# Fitting a minibinder to a 3D domain-containing protein

How should a small protein meet a surface that mixes aromatic rings, charged side chains and exposed backbone? Nonpolar groups benefit from burial, while polar groups need new partners when they give up water. This site on a 3D domain-containing protein from Eubacteriales makes both demands, across strands and loops.

Target sequence: MTQSRGAPEPHIERRVMRVTAYTNNDPGMDGRGITASGERTQEGRTIAAPSDIPFGTQIYIPARGTTYIVTDRGGAIVGDRLDLYMESRAEALHFGVQELEVWIREELYD

Starting minibinder, 77 residues: MTVEERIEKILAHFLPEDRPIVRAALEEALERAENNDKPHKAGIASVTVGDDSYTVTVREDKNGETRVSILRDDFPQ

Here is the predicted structure of the unmutated complex.
Amino acid sequence: MTQSRGAPEPHIERRVMRVTAYTNNDPGMDGRGITASGERTQEGRTIAAPSDIPFGTQIYIPARGTTYIVTDRGGAIVGDRLDLYMESRAEALHFGVQELEVWIREELYD
Amino acid sequence: MTVEERIEKILAHFLPEDRPIVRAALEEALERAENNDKPHKAGIASVTVGDDSYTVTVREDKNGETRVSILRDDFPQ
């Protein structure tokens, strides 16, 4: 994106959030691999976030060195909680529950 | 503001020669939002302009209005 004259600078919020992991094959999942925003789940991209964080929001997790896109929701994903999509159930269980610093960028042009 | 007006506002940030590919991505995201069988009526698409990757998003706000947006994927630096 080229810089827009007079446009607001991107806001970056840094928070510590409780991060868990999920797969398409977890108990209770329908296995379809389609997020709440209609996108196919993709490791290294898909993250579920509370509804106060809009779809399309970028979330960088320094401990993982990767930026994720909020494309999904979940009934238990509320408050300061994120759910990180993973392909492997074994990897998701190994990830467990981690309190991680995340950087949230909500710059959405409309 | 209409969806078309919102699209034009986004396109104004791009060089004229790049606008068609960005518009196509926005229209793809709109189509995905329209065809989304989930309650949220959201759609997301990707586009590359030069060496930069972007994510385009269509969603409904709390008032039921369709919002469109674009964000460069290079966050953070």

All structures here are models, and every effect on binding is a computed estimate that no experiment has checked. Each variant mutates one binder residue of the running best, initially the starting design, and is compared with it.

## Ala42Asp

Problem: What happens when aspartate replaces Ala42 in the binder's first strand?

Solution: Computed binding goes down. Ala42 rests against target Ser37 and Phe55, and the variant cannot be placed reliably. Burying a larger, charged group beside a phenyl ring is a plausible cost.

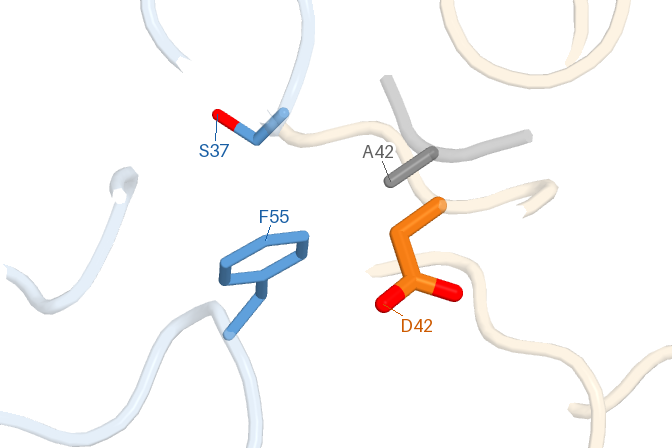
Ala42Asp beside target Ser37 and Phe55, with the old side chain gray, the new one orange and target residues blue. Here and below, any dashes link polar atoms that lie close in one sampled model; the text counts only contacts that most of the models share.

## Arg72Leu

Problem: How does leucine compare with Arg72 in the third strand?

Solution: The prediction is about level, so arginine stays. Arg72 hydrogen-bonds to target Gln58 through its backbone, which leucine could also do, but the variant's model is too uncertain to confirm this.

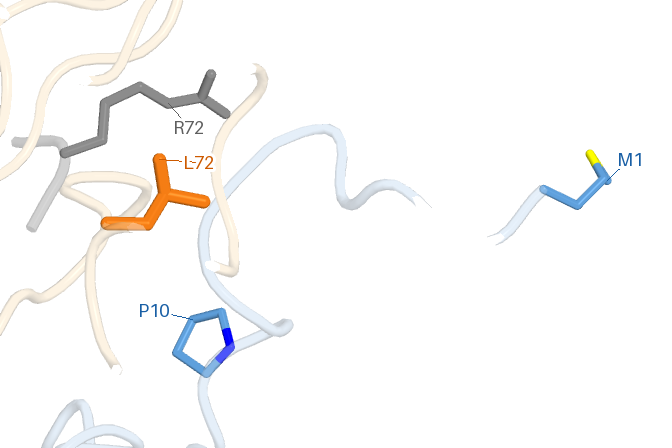
Arg72Leu with target Met1 and Pro10.

## Asp73Leu

Problem: What does leucine do in place of Asp73, in the loop after the third strand?

Solution: Computed binding hardly moves, and aspartate is kept. Leucine packs against target Gln58, which aspartate only grazes. Neighboring changes may offset this: binder Asp74 and Phe75 gain packing, but Phe75 loses its backbone hydrogen bond to target Thr67, and binder Pro76 leaves target Trp103.

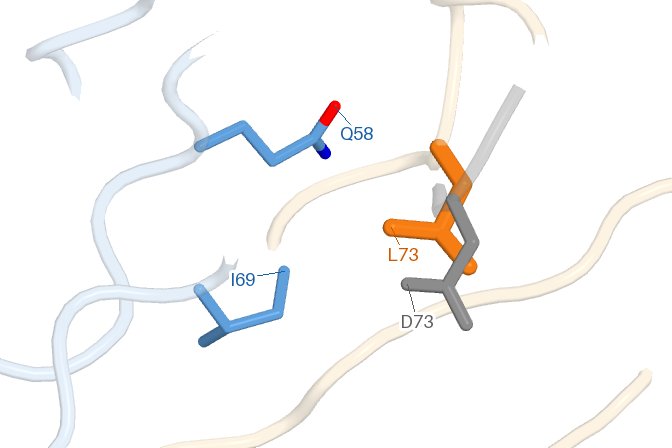
Asp73Leu with target Gln58 and Ile69.

## Tyr54Arg

Problem: What follows from exchanging Tyr54, in the second strand, for arginine?

Solution: The predicted effect is roughly neutral, so tyrosine remains. A hydrogen bond to the backbone of target Met1 gives way to a glancing contact with Gln3. Elsewhere, new hydrogen bonds to target Arg45 and Tyr109 may balance lost links to target Arg32 and Ile34.

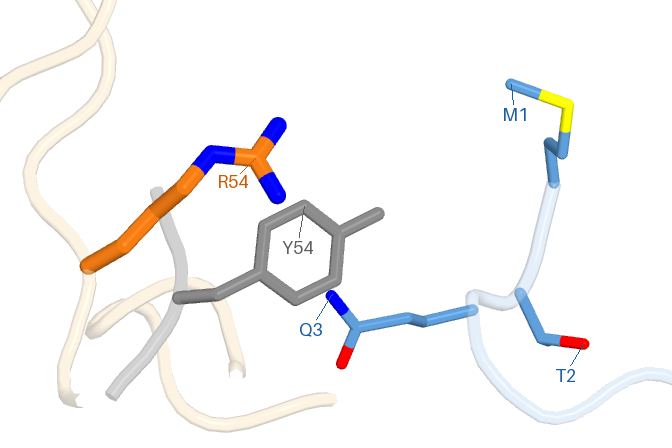
Tyr54Arg with target Met1, Thr2 and Gln3.

## His40Tyr

Problem: How does tyrosine fare in place of His40, in the loop before the first strand?

Solution: It comes out far ahead in the prediction and joins the running best. Histidine touches target Phe55, whereas tyrosine also reaches Ala36 and Arg73. The larger ring probably fills the space between these target loops, outweighing binder Asn36's lost hydrogen bond to the backbone of target Ser37.

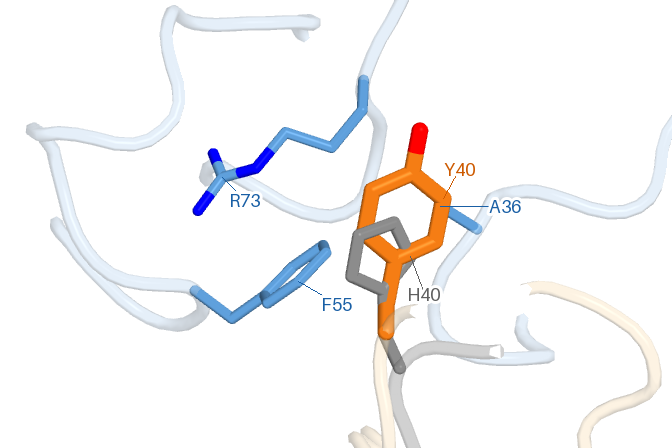
His40Tyr with target Ala36, Phe55 and Arg73.

## Phe75Leu

Problem: What happens when Phe75, in the binder's C-terminal loop, becomes leucine?

Solution: The predicted effect is negative. Phenylalanine lies against target Ile12, Gln58, Tyr60, Thr67, Trp103 and Arg105, and its backbone hydrogen-bonds to Thr67. Leucine holds no consistent contact, and binder Pro76 loses target Trp103. This patch of strands seems to need a broad, flat ring.

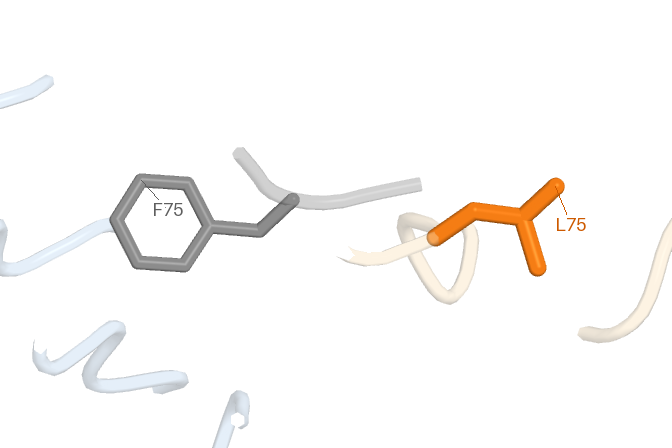
Phe75Leu, with the old binder overlaid on the new pose and no target residue near enough to draw.

## Tyr40Leu

Problem: How does branched leucine compare with aromatic tyrosine at loop position 40?

Solution: Computed binding goes down sharply, so Tyr40 stays. Leucine keeps contact with target Phe55 and Arg73 but misses Ala36. Histidine also misses Ala36, suggesting that tyrosine's reach and shape matter beyond simply being aromatic or nonpolar.

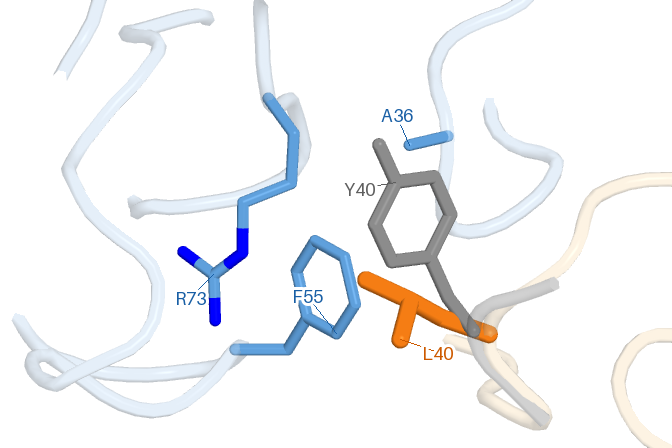
Tyr40Leu with target Ala36, Phe55 and Arg73.

## Arg32Gln

Problem: What is the effect of glutamine in place of the binder's Arg32, in its second helix?

Solution: The variant falls far behind in the prediction. Arginine lies against target Gly38 and hydrogen-bonds to its backbone. Shorter, neutral glutamine may be unable to do the same, although there is no dependable model of its contacts.

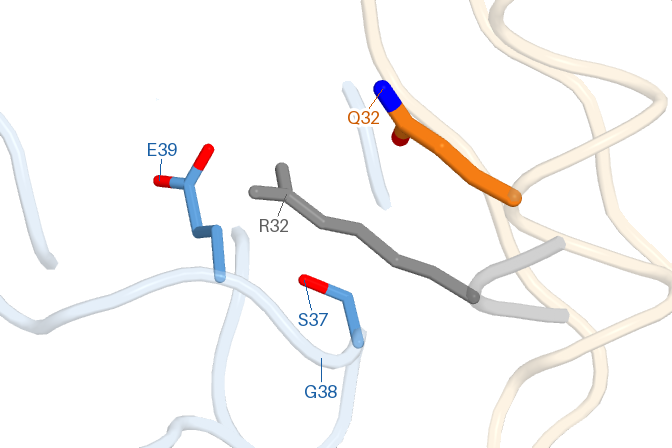
Arg32Gln with target Ser37, Gly38 and Glu39.

## Phe75Met

Problem: What does flexible methionine do in place of loop residue Phe75?

Solution: Computed binding drops. Of the ring's target partners, methionine keeps only Tyr60, while adding Thr66. New hydrogen bonds elsewhere, to target Arg45 and Gln58, do not make up the difference. As with leucine, nonpolar character alone appears insufficient.

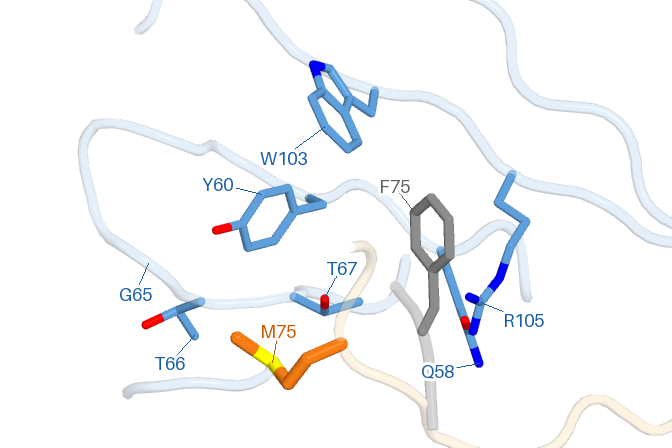
Phe75Met with target residues including Tyr60, Thr66, Trp103 and Arg105.

## Arg59Tyr

Problem: How does the design respond when Arg59, in the second strand, becomes tyrosine?

Solution: The predicted effect is strongly positive, and Tyr59 is carried forward with Tyr40. Arginine's hydrogen bond to target Tyr109 is replaced by packing against target Pro54 and Phe55. Covering these nonpolar rings is probably worth more than a hydrogen bond for which water competes.

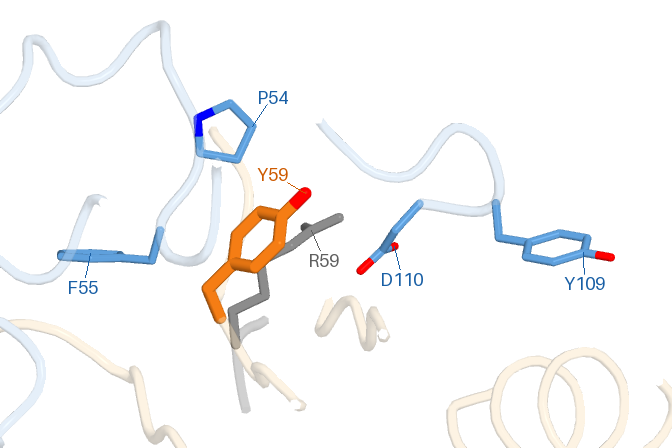
Arg59Tyr with target Pro54, Phe55, Tyr109 and Asp110.

## Phe75Leu alongside Tyr59

Problem: With Tyr59 in the binder, how does leucine fare at loop position 75?

Solution: It again comes out behind in the prediction. Leucine finds no lasting hold on the patch around target Tyr60 and Trp103 that phenylalanine covers. Binder Arg67 also loses its salt bridge to target Asp110, and binder Arg72 its backbone hydrogen bond to target Arg105, so the ring may help seat the third strand.

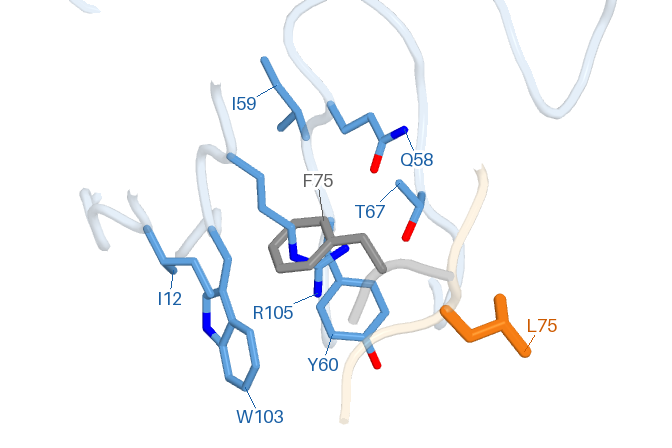
Phe75Leu with target residues including Ile12, Tyr60, Trp103 and Arg105.

## Asn36Tyr

Problem: What happens when tyrosine replaces Asn36, in the loop after the second helix?

Solution: The predicted effect is strongly negative. Asparagine's compact amide hydrogen-bonds to the backbone of target Ala36. The variant has no trustworthy placement, but a bulky ring seems unlikely to reproduce that geometry.

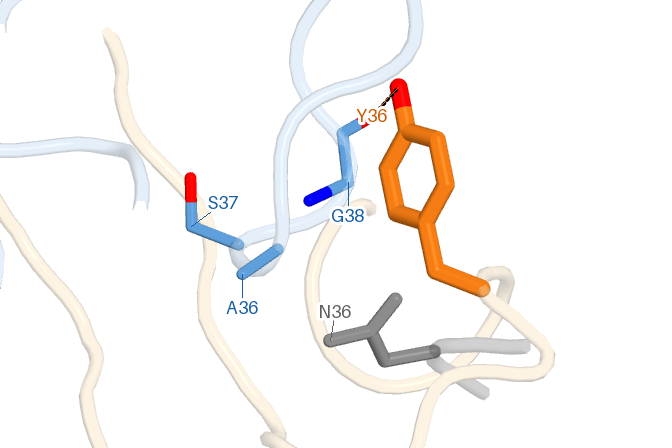
Asn36Tyr with target Ala36, Ser37 and Gly38.

## Asn36Ser

Problem: How does small, polar serine fare at the same loop position?

Solution: Computed binding falls steeply. Serine only brushes target Ala36, without asparagine's hydrogen bond, and binder Lys38 loses contact with target Thr35. A hydroxyl can donate a hydrogen bond, but this side chain is probably too short to deliver it.

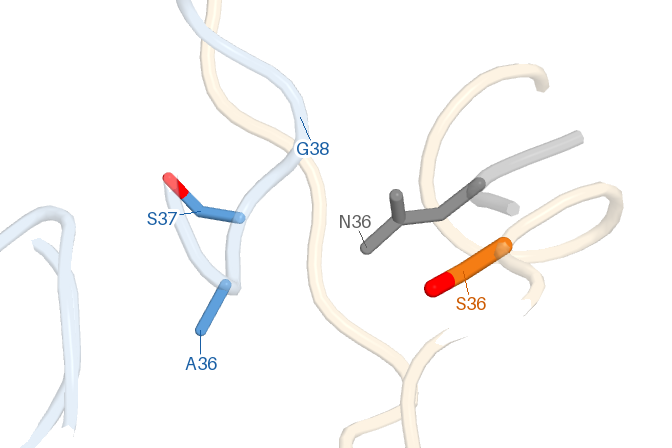
Asn36Ser with target Ala36, Ser37 and Gly38.

## Ile44Leu

Problem: What comes of swapping Ile44, in the first strand, for its isomer leucine?

Solution: Computed binding goes up, and Leu44 enters the running best. Isoleucine touches target Ser37 and Thr71, leucine only Thr71, while binder Leu71 gains contact with target Arg105. Moving the branch away from the backbone may ease the fit, but the contacts do not clearly explain the gain.

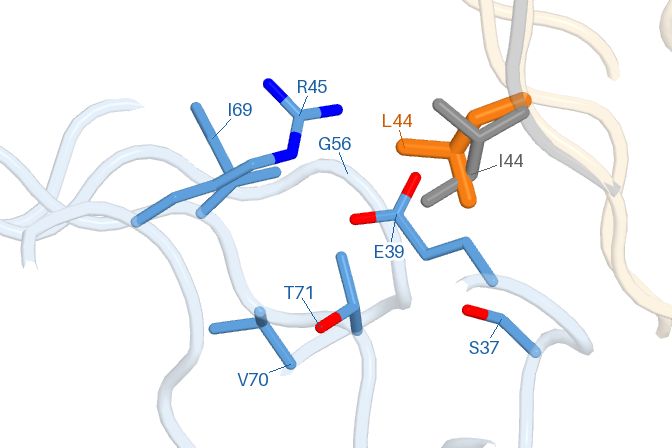
Ile44Leu with target residues including Ser37, Ile69 and Thr71.

## Asn36Ser alongside Leu44

Problem: With Leu44 in the binder, what does serine do at loop position 36?

Solution: The variant comes out behind in the prediction. The hydrogen bond to the backbone of target Ala36 disappears, and serine makes no stable contact. Packing against target Thr35 and Arg105 is lost elsewhere. Short reach again seems the likely cause.

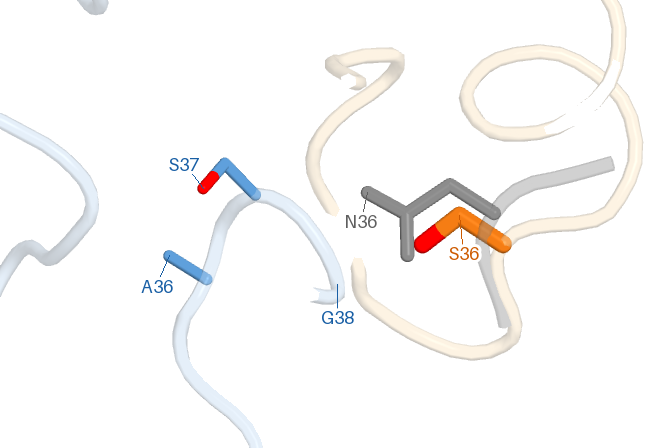
Asn36Ser in the Leu44 binder, with target Ala36, Ser37 and Gly38.

## His13Asn

Problem: How does asparagine compare with His13 in the first helix?

Solution: The two are about even in the prediction, and histidine is retained. His13 rests on target Pro8 and shares a backbone-to-backbone hydrogen bond with Gly6, whereas asparagine merely skims target Ala7 and Pro8. These contacts near the target's N-terminus apparently contribute little.

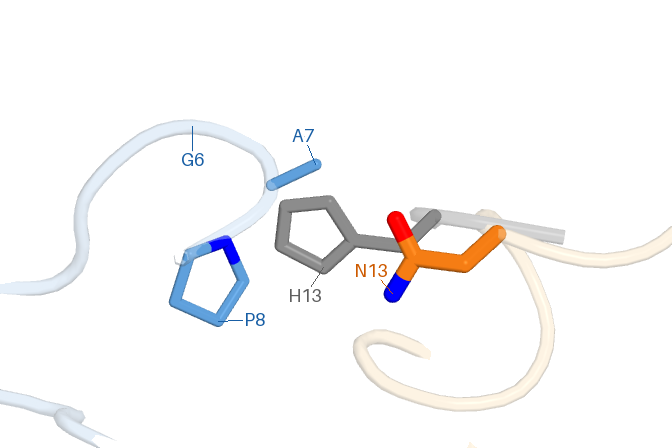
His13Asn with target Gly6, Ala7 and Pro8.

## Ala42Thr

Problem: What is the effect of threonine in place of Ala42 in the first strand?

Solution: Computed binding goes far down. Alanine's methyl group fits against target Ser37 and Phe55, while the variant yields no reliable arrangement. Since neutral threonine and charged aspartate both lose ground, limited room is the simplest shared explanation.

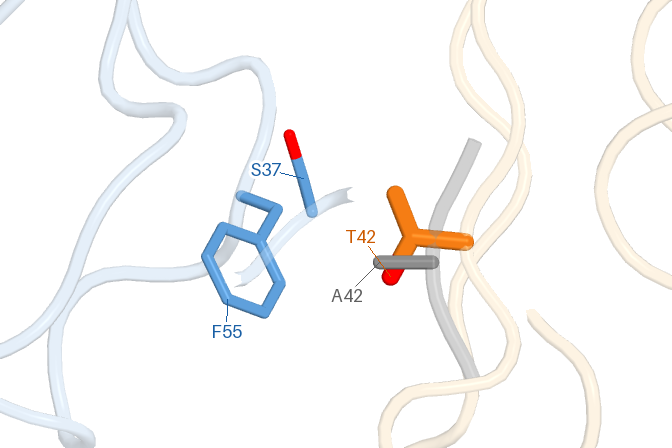
Ala42Thr with target Ser37 and Phe55.

## Lys38Asn

Problem: What happens when Lys38, in the loop before the first strand, becomes asparagine?

Solution: The predicted effect is large and negative. Lysine runs along target Ile34, Thr35 and Ala36 and hydrogen-bonds to the backbone of Ile34. Asparagine reaches only Ala36, bonding to its backbone instead, and other contacts shift across the interface. Lysine's length probably lets it supply both packing and a distant donor.

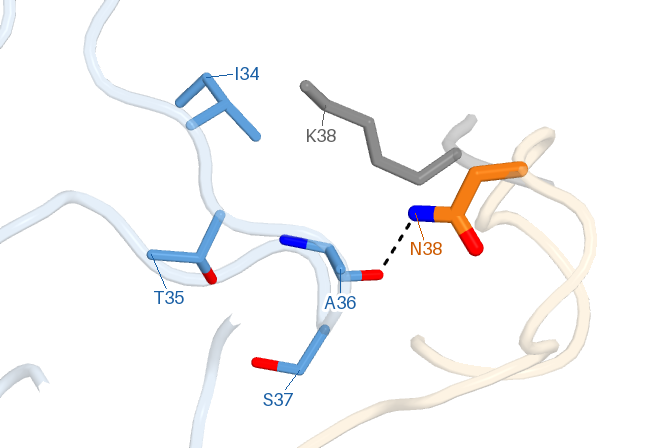
Lys38Asn with target Ile34, Thr35, Ala36 and Ser37.

## Asp73Asn

Problem: What follows from neutralizing loop residue Asp73 to asparagine?

Solution: Computed binding is essentially unchanged, and the running best stands. Both side chains scarcely meet target Gln58. Together with the leucine variant, this suggests that charge matters little here.

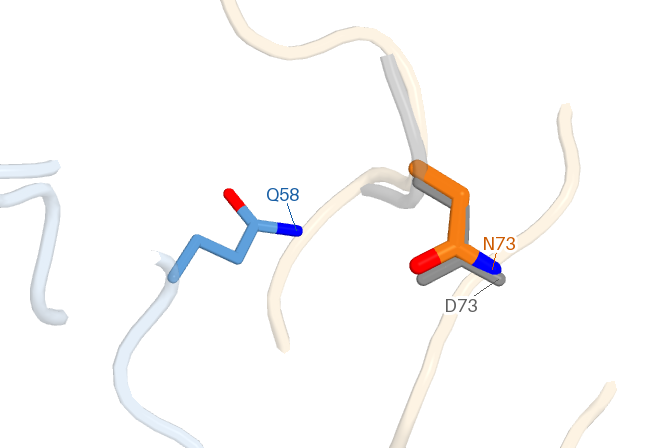
Asp73Asn with target Gln58.

## His40Tyr + Ile44Leu + Arg59Tyr

The overall best design carries these three mutations and comes out far ahead of the start in the prediction, with a confidently modeled interface.

Final sequence: MTVEERIEKILAHFLPEDRPIVRAALEEALERAENNDKPYKAGLASVTVGDDSYTVTVYEDKNGETRVSILRDDFPQ

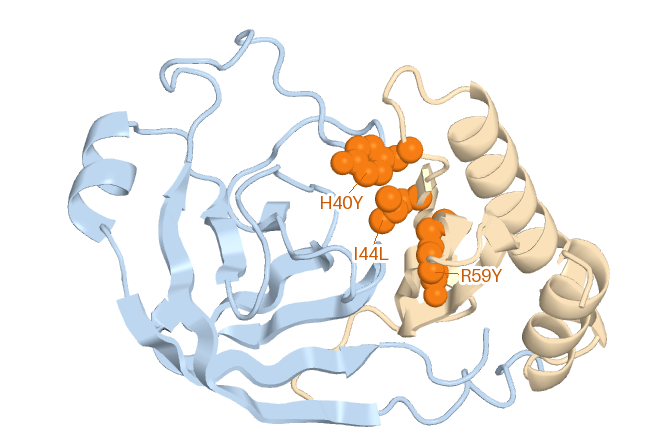
The final complex, with the target pale blue, the binder pale orange and the side chains from His40Tyr + Ile44Leu + Arg59Tyr as orange spheres.

## What this target wants from a binder

The predictions favor aromatic packing in two places. Around target Phe55, they prefer tyrosine at binder positions 40 and 59, with a small alanine at 42. On the patch around target Tyr60 and Trp103, they prefer phenylalanine at binder position 75. Leucine is also favored over isoleucine at binder position 44, against target Thr71.

Along the target loop from Ile34 to Gly38, the models favor hydrogen-bond donors of suitable length to meet the backbone: binder Arg32, Asn36 and Lys38. Binder positions 13, 54, 72 and 73 tolerate the mutations tried, without predicted gain.

To preserve computed binding, avoid enlarging Ala42, replacing the rings at 40 or 75 with nonaromatic chains, shortening the donors at 32, 36 or 38, or placing a bulky ring at 36.